# Tuning an antibody Fv against a thioredoxin-like protein

The target, a thioredoxin-like protein from Hyphomicrobiales: MRAMAAELIVFERDGCPWCQRWNREVGAVYDKTDEAKRLPLRRVNLDRGTAQGLRLDMPVRFTPTFVVVDQDREVGRITGYINDDTFWGLLGTLIAKLPPPVAESSVSAIQR

The starting Fv: VH: EVQLVESGGGLVQPGGSLRLSCAASGFELELYFIHWVRQAPGKGLEWVASIVQGYLITSYADSVKGRFTISADTSKNTAYLQMNSLRAEDTAVYYCARQRHYGLAYWGQGTLVTVSS VL: DIQMTQSPSSLSASVGDRVTITCRASQSVSPYVAWYQQKPGKAPKLLIYSASNLQSGVPSRFSGSRSGTDFTLTISSLQPEDFATYYCQQYFYDPGTFGQGTKVEIK

The site combined a helical stretch from Asp85 to Ala96, nearby helical residues Asp34, Glu35 and Arg38, and a strand and loop from Ile78 to Asn83. Binder residues are labelled VH or VL, and all others belong to the target. Numbering is sequential along each chain, not by an antibody scheme.

Nobody measured binding here: every structure and outcome came from a prediction model. Each mutant was built on, and compared with, the running best.

## 1. VH Tyr32

The first mutation was VH Tyr32 to Ser, in CDR-H1, where the ring lay against Asn83 and Asp85. For this change, the model expected binding to fall sharply, and it could not place the Fv reliably. Serine was probably too small to replace that broad surface.

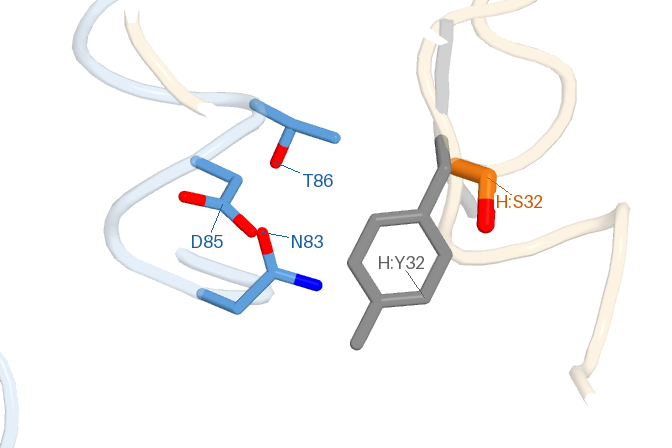
VH Tyr32 to Ser near Asn83, Asp85 and Thr86, with the old side chain gray, the new one orange and target residues blue. Dashes in these pictures mark polar contacts in a single prediction; the discussion ignores those that don't recur across predictions.

## 2. VL Tyr93

VL Tyr93 to Arg changed a CDR-L3 residue resting on Ala96. This mutation was expected to raise affinity, and it became the running best. Arginine kept the contact and added a hydrogen bond to the Ala96 backbone, plausibly because its long, flexible donor side chain could reach a carbonyl near the helix's end.

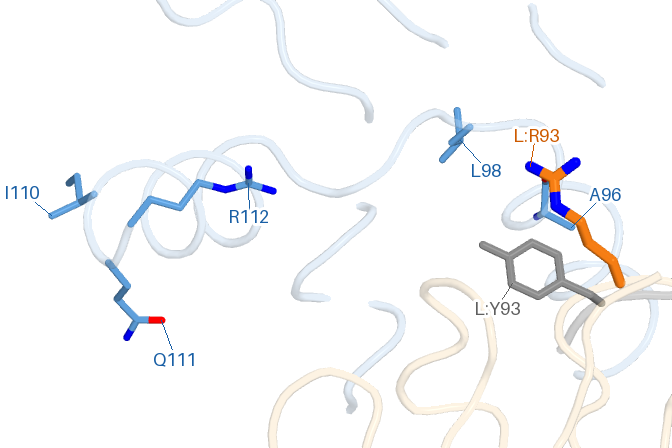
VL Tyr93 to Arg near Ala96 and Leu98.

## 3. VH Leu31, VH His101 and VL Phe92

This mutant combined VH Leu31 to Asn, VH His101 to Gly and VL Phe92 to Tyr. The leucine touched Ile82 and made backbone hydrogen bonds with Asn83 and Thr86. The histidine lay on Trp88 and hydrogen-bonded to Glu35 and, through backbone, Asp85. The phenylalanine met Ala96.

Predicted binding afterwards was much weaker, with no trustworthy pose. Losing the histidine ring may have hurt, but no mutation was isolated.

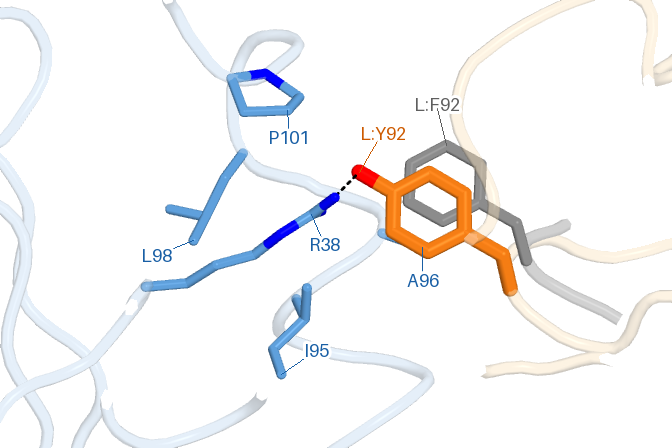
VL Phe92 to Tyr near Ile95 and Ala96.

## 4. VL Tyr32

VL Tyr32 to Met replaced a CDR-L1 ring that touched Ile95. The model expected binding to rise, making this the running best. Methionine contacted both Gly92 and Ile95, although VH Tyr32 lost touch with Asp85. A flexible nonpolar chain may have fitted better where glycine left the helix surface open.

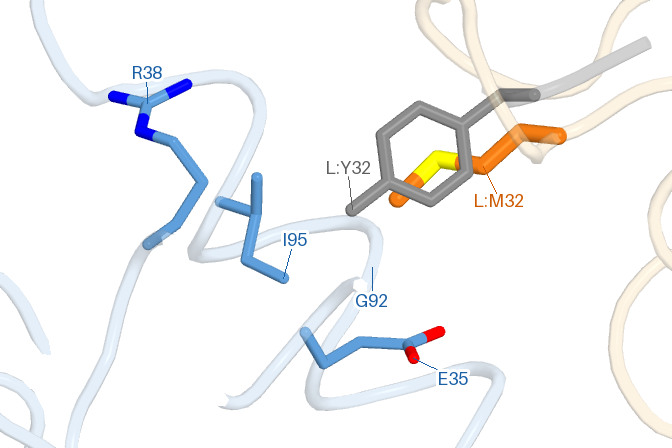
VL Tyr32 to Met near Gly92 and Ile95.

## 5. VH Tyr32

Next came VH Tyr32 to Asn, at a ring now resting on Asn83. It was expected to lower affinity greatly, and no dependable complex emerged. As with serine, a small polar group seemed a poor substitute for the ring.

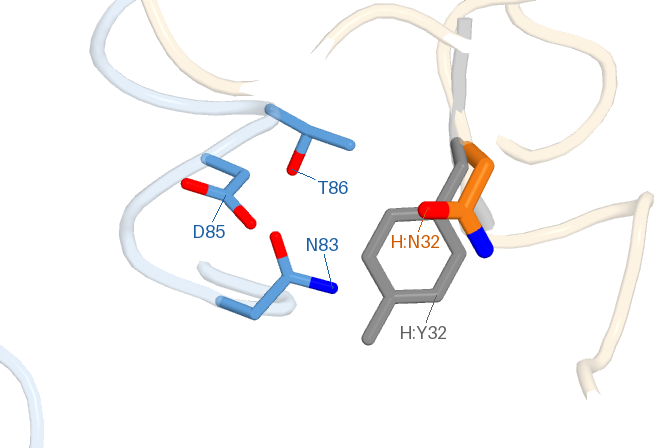
VH Tyr32 to Asn near Asn83, Asp85 and Thr86.

## 6. VH Tyr32, VH Arg100 and VH Tyr102

VH Tyr32 to Arg came with VH Arg100 to Ser and VH Tyr102 to Ala, both in CDR-H3. The original residues, respectively, touched Asn83, formed a salt bridge with Asp85, and hydrogen-bonded to Glu35 while lying against Gly92.

Modelled binding was far weaker, and the pose was uncertain. Both rings and a salt bridge had gone together, so their costs could not be separated.

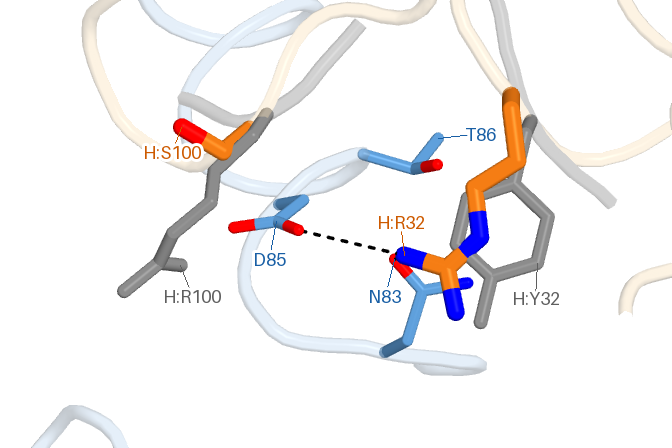
VH Tyr32 to Arg and VH Arg100 to Ser near Asn83, Asp85 and Thr86.

## 7. VH Arg100

VH Arg100 to Lys kept a positive charge at the residue paired with Asp85. The model expected binding to hold, and the running best stayed. Lysine still leaned on Asp85, but neither it nor VH Arg98 formed a salt bridge there, and VH Tyr102 left Gly92. Those bridges were apparently dispensable, perhaps because a nearby positive charge sufficed.

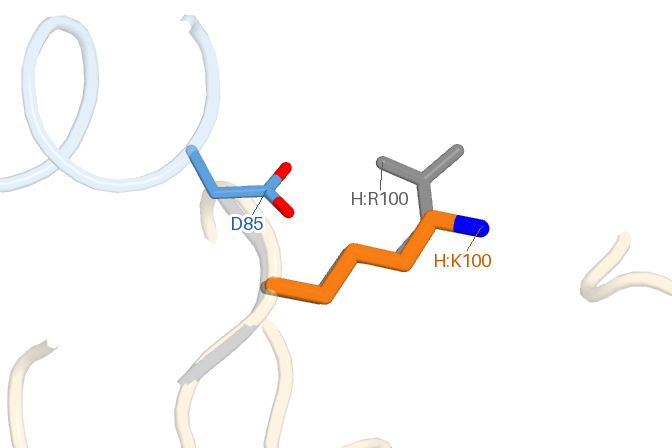
VH Arg100 to Lys beside Asp85.

## 8. VH Leu31, VH His101 and VL Pro31

This mutant carried VH Leu31 to Thr at Ile82, VH His101 to Phe at Trp88 and Asp85, and VL Pro31 to Lys at Asp34. Together they were expected to lower affinity substantially.

Threonine and lysine kept their predecessors' contacts, while phenylalanine kept Trp88 but lost the backbone hydrogen bond with Asp85. VH Tyr55 also lost its hydrogen bond to Thr79, and framework residue VL Arg66 its salt bridge to Asp34. These scattered losses suggested a shifted fit, with no single mutation clearly responsible.

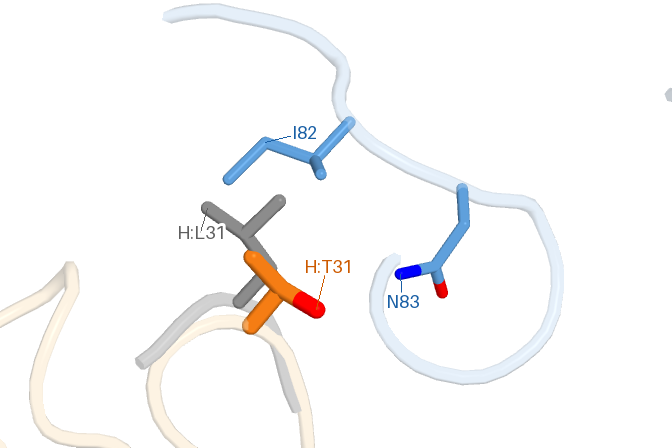
VH Leu31 to Thr near Ile82 and Asn83.

## 9. VH Tyr55, VL Phe92 and VL Arg93

VH Tyr55 to Lys joined VL Phe92 to Leu and VL Arg93 to His. The CDR-H2 tyrosine nestled against Ile78, Ile82 and Leu90 and hydrogen-bonded to the Thr79 backbone, while both VL residues engaged Ala96.

Predicted binding was much weaker, with no convincing placement. Burying a charge in that greasy patch would probably be costly, though the VL mutations may have contributed.

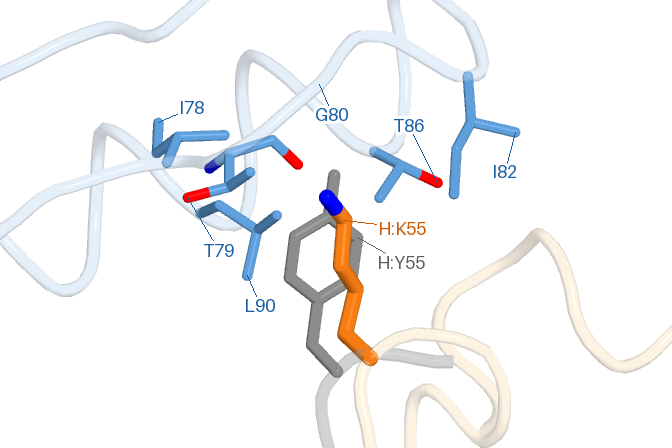
VH Tyr55 to Lys near Ile78, Thr79, Ile82 and Leu90.

## 10. VH Tyr32, VH Tyr55 and VL Ser28

Here VH Tyr32 to Asn, at Asn83, accompanied VH Tyr55 to Asp, in the hydrophobic patch, and VL Ser28 to Asn, at a hydrogen bond to Glu104. The model expected binding to fall steeply and found no reliable pose. The first mutation had done that alone, so little could be learned about the others.

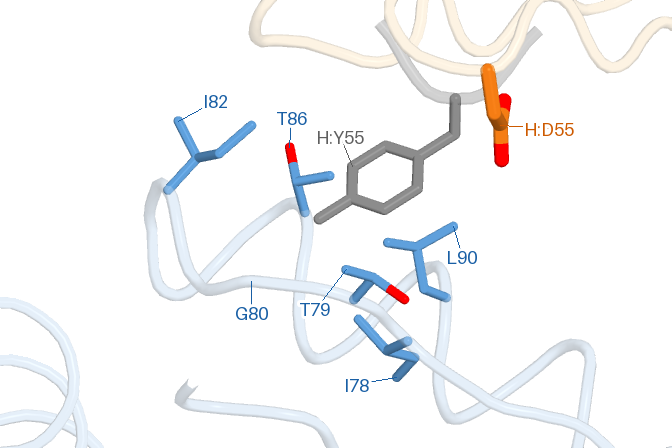
VH Tyr55 to Asp, overlaid on the earlier design's pose, near Ile78, Ile82 and Leu90.

## 11. VL Arg93

VL Arg93 to Trp replaced the residue hydrogen-bonded to the Ala96 backbone. It was expected to lower affinity. Tryptophan only grazed Ala96 and Pro100, and VL Arg66 lost its bridge to Asp34, although VH His101 gained a hydrogen bond to Glu35. Like the original tyrosine, this rigid ring seemed unable to reach the backbone as arginine did.

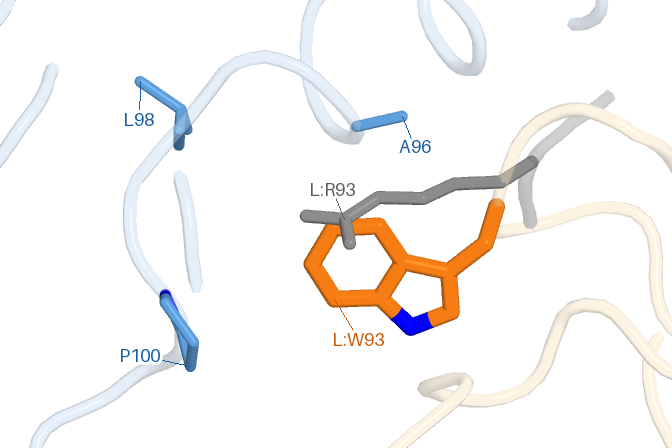
VL Arg93 to Trp near Ala96, Leu98 and Pro100.

## 12. VH Tyr102

VH Tyr102 to Ser altered the residue that hydrogen-bonded to Glu35 and lay against it and Gly92. Computed binding afterwards was far weaker. Serine merely brushed Glu35, and new contacts elsewhere, including VL Met32 with Glu35, did not compensate. The hydroxyl probably needed the ring to carry it within reach and fill the space.

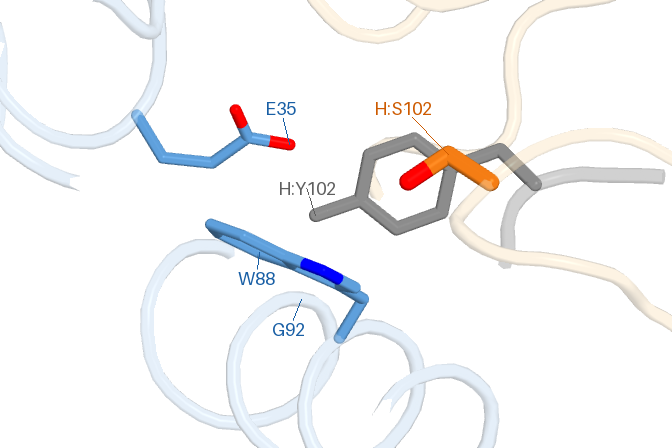
VH Tyr102 to Ser near Glu35, Trp88 and Gly92.

## 13. VH Gln99

VH Gln99 to Ser shortened a CDR-H3 residue in only light contact with Asp85 and Gly89. The model expected binding to fall sharply. Serine still grazed Asp85, VH Arg100 stopped leaning on that residue, and VH Tyr32 and VH His101 gained contacts. These shifts did not explain so large a drop, though glutamine may have supported the loop's shape.

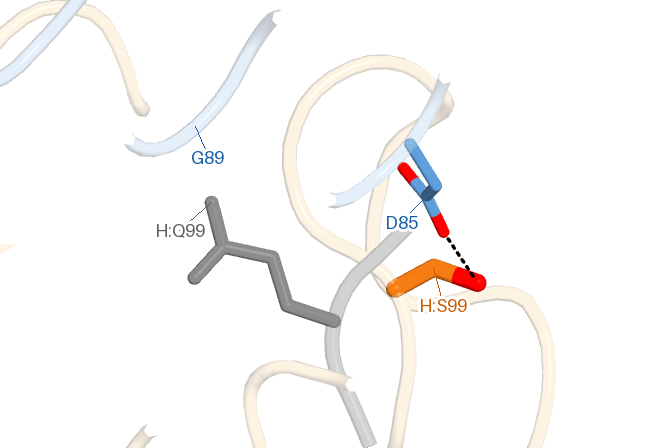
VH Gln99 to Ser near Asp85 and Gly89.

## 14. VL Ser30

VL Ser30 to Asn enlarged a CDR-L1 residue that skimmed Asp34. It was expected to lower affinity. Asparagine instead brushed Arg38 and Pro101, and both VL Met32 and VH Tyr102 lost contact with Gly92. The extra bulk may have nudged the Fv away from the helix.

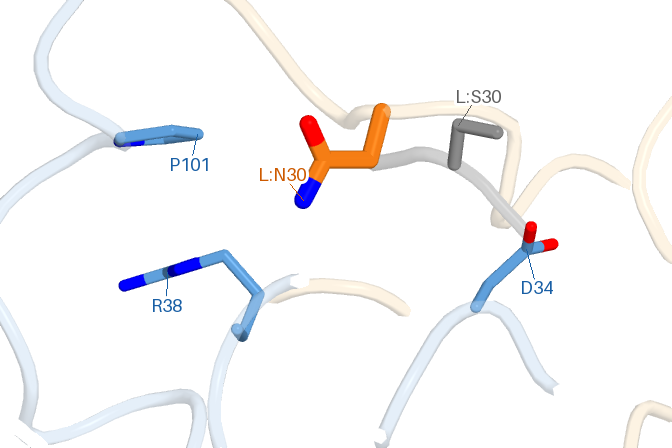
VL Ser30 to Asn near Asp34, Arg38 and Pro101.

## 15. VH Tyr32

VH Tyr32 to Leu put an aliphatic side chain in place of the ring against Asn83. Predicted binding was much weaker, without a credible pose. Hydrophobicity alone seemed insufficient; together with serine and asparagine, this pointed to a need for tyrosine's flat ring, its hydroxyl, or both.

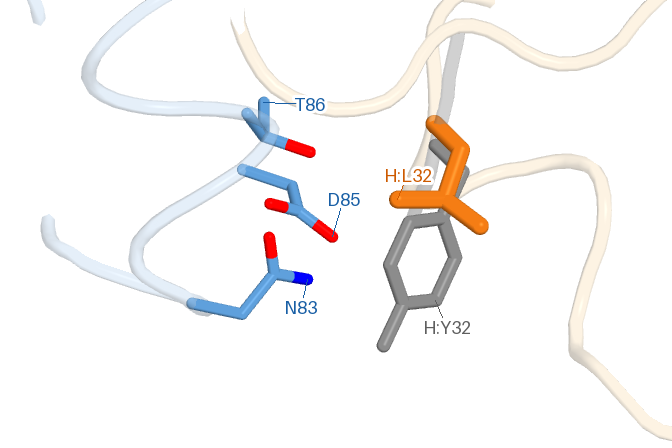
VH Tyr32 to Leu near Asn83, Asp85 and Thr86.

## 16. VH Leu31, VH Arg100 and VL Phe92

This mutant combined VH Leu31 to Asp, at Ile82, Asn83 and Thr86; VH Arg100 to Lys, at Asp85; and VL Phe92 to Tyr, at Ala96. The model expected binding to rise, and all three entered the running best.

The new residues kept the same partners, but the Asp85 salt bridges from VH positions 98 and 100 disappeared, so the contacts did not explain the gain. Lysine alone had been neutral, which suggested a role for one or both of the other mutations, or for the combination.

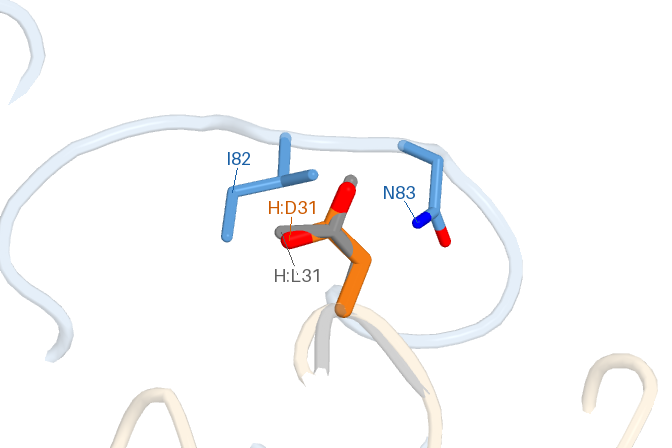
VH Leu31 to Asp near Ile82 and Asn83.

## 17. VH Ile57

VH Ile57 to Thr changed a CDR-H2 residue in glancing contact with Leu90. It was expected to leave affinity about the same, and was not carried forward. Threonine made no lasting target contact, while VH Tyr55 moved its hydrogen bond from the backbone of Thr79 to that of Gly80 and picked up Thr86. Position 57 seemed peripheral.

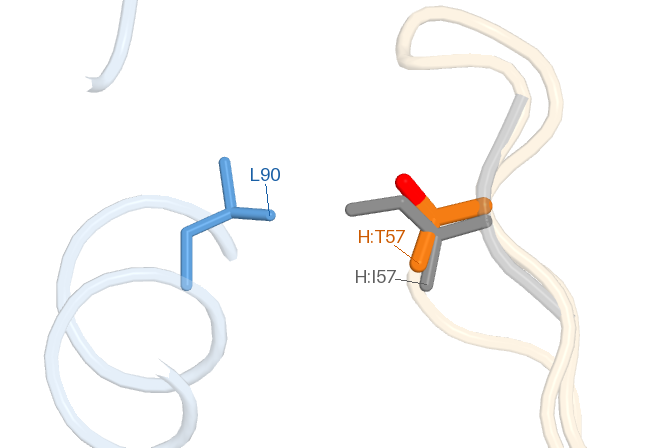
VH Ile57 to Thr near Leu90.

## What the target wants

The overall best was mutant 16, with a confidently modelled interface and far stronger predicted binding than the start. It carried VH Leu31 to Asp, VH Arg100 to Lys, VL Tyr32 to Met, VL Phe92 to Tyr and VL Tyr93 to Arg.

Its sequence: VH: EVQLVESGGGLVQPGGSLRLSCAASGFELEDYFIHWVRQAPGKGLEWVASIVQGYLITSYADSVKGRFTISADTSKNTAYLQMNSLRAEDTAVYYCARQKHYGLAYWGQGTLVTVSS VL: DIQMTQSPSSLSASVGDRVTITCRASQSVSPMVAWYQQKPGKAPKLLIYSASNLQSGVPSRFSGSRSGTDFTLTISSLQPEDFATYYCQQYYRDPGTFGQGTKVEIK

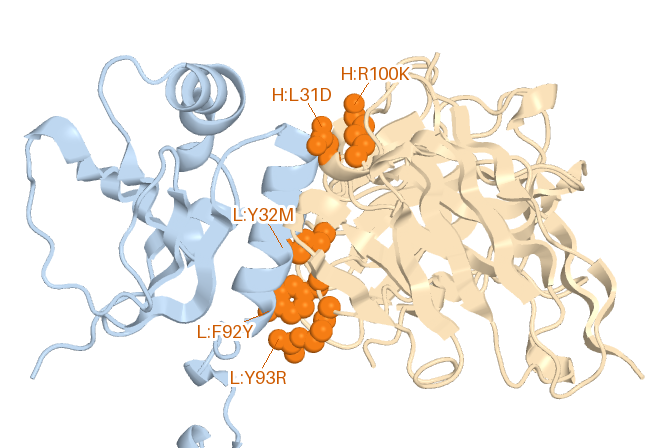
The final complex, with the target pale blue, the binder pale orange and the mutated side chains as orange spheres.

The predictions favored an aromatic core in VH, most clearly Tyr32 against Asn83 and Tyr102 reaching Glu35. VH Tyr55 on the Ile78, Ile82 and Leu90 patch and VH His101 on Trp88 also looked worth keeping, though they were only changed in combinations. VH Phe33 covered Gly89 and Leu90 but went untested.

In VL, the predictions favored flexible side chains along the helix: nonpolar Met32 over Gly92 and Ile95, and Arg93 as a donor to the Ala96 backbone. At Asp85, either arginine or lysine served at VH position 100. VH Asp31 and VL Tyr92 were supported only as part of a group.

The predictions argued against replacing VH Tyr32 with small polar or aliphatic residues, shrinking VH Tyr102, putting a bulky ring at VL position 93 and, less certainly, putting a charge at VH position 55. They also favored leaving VH Gln99 and VL Ser30 alone, however slight their contacts looked.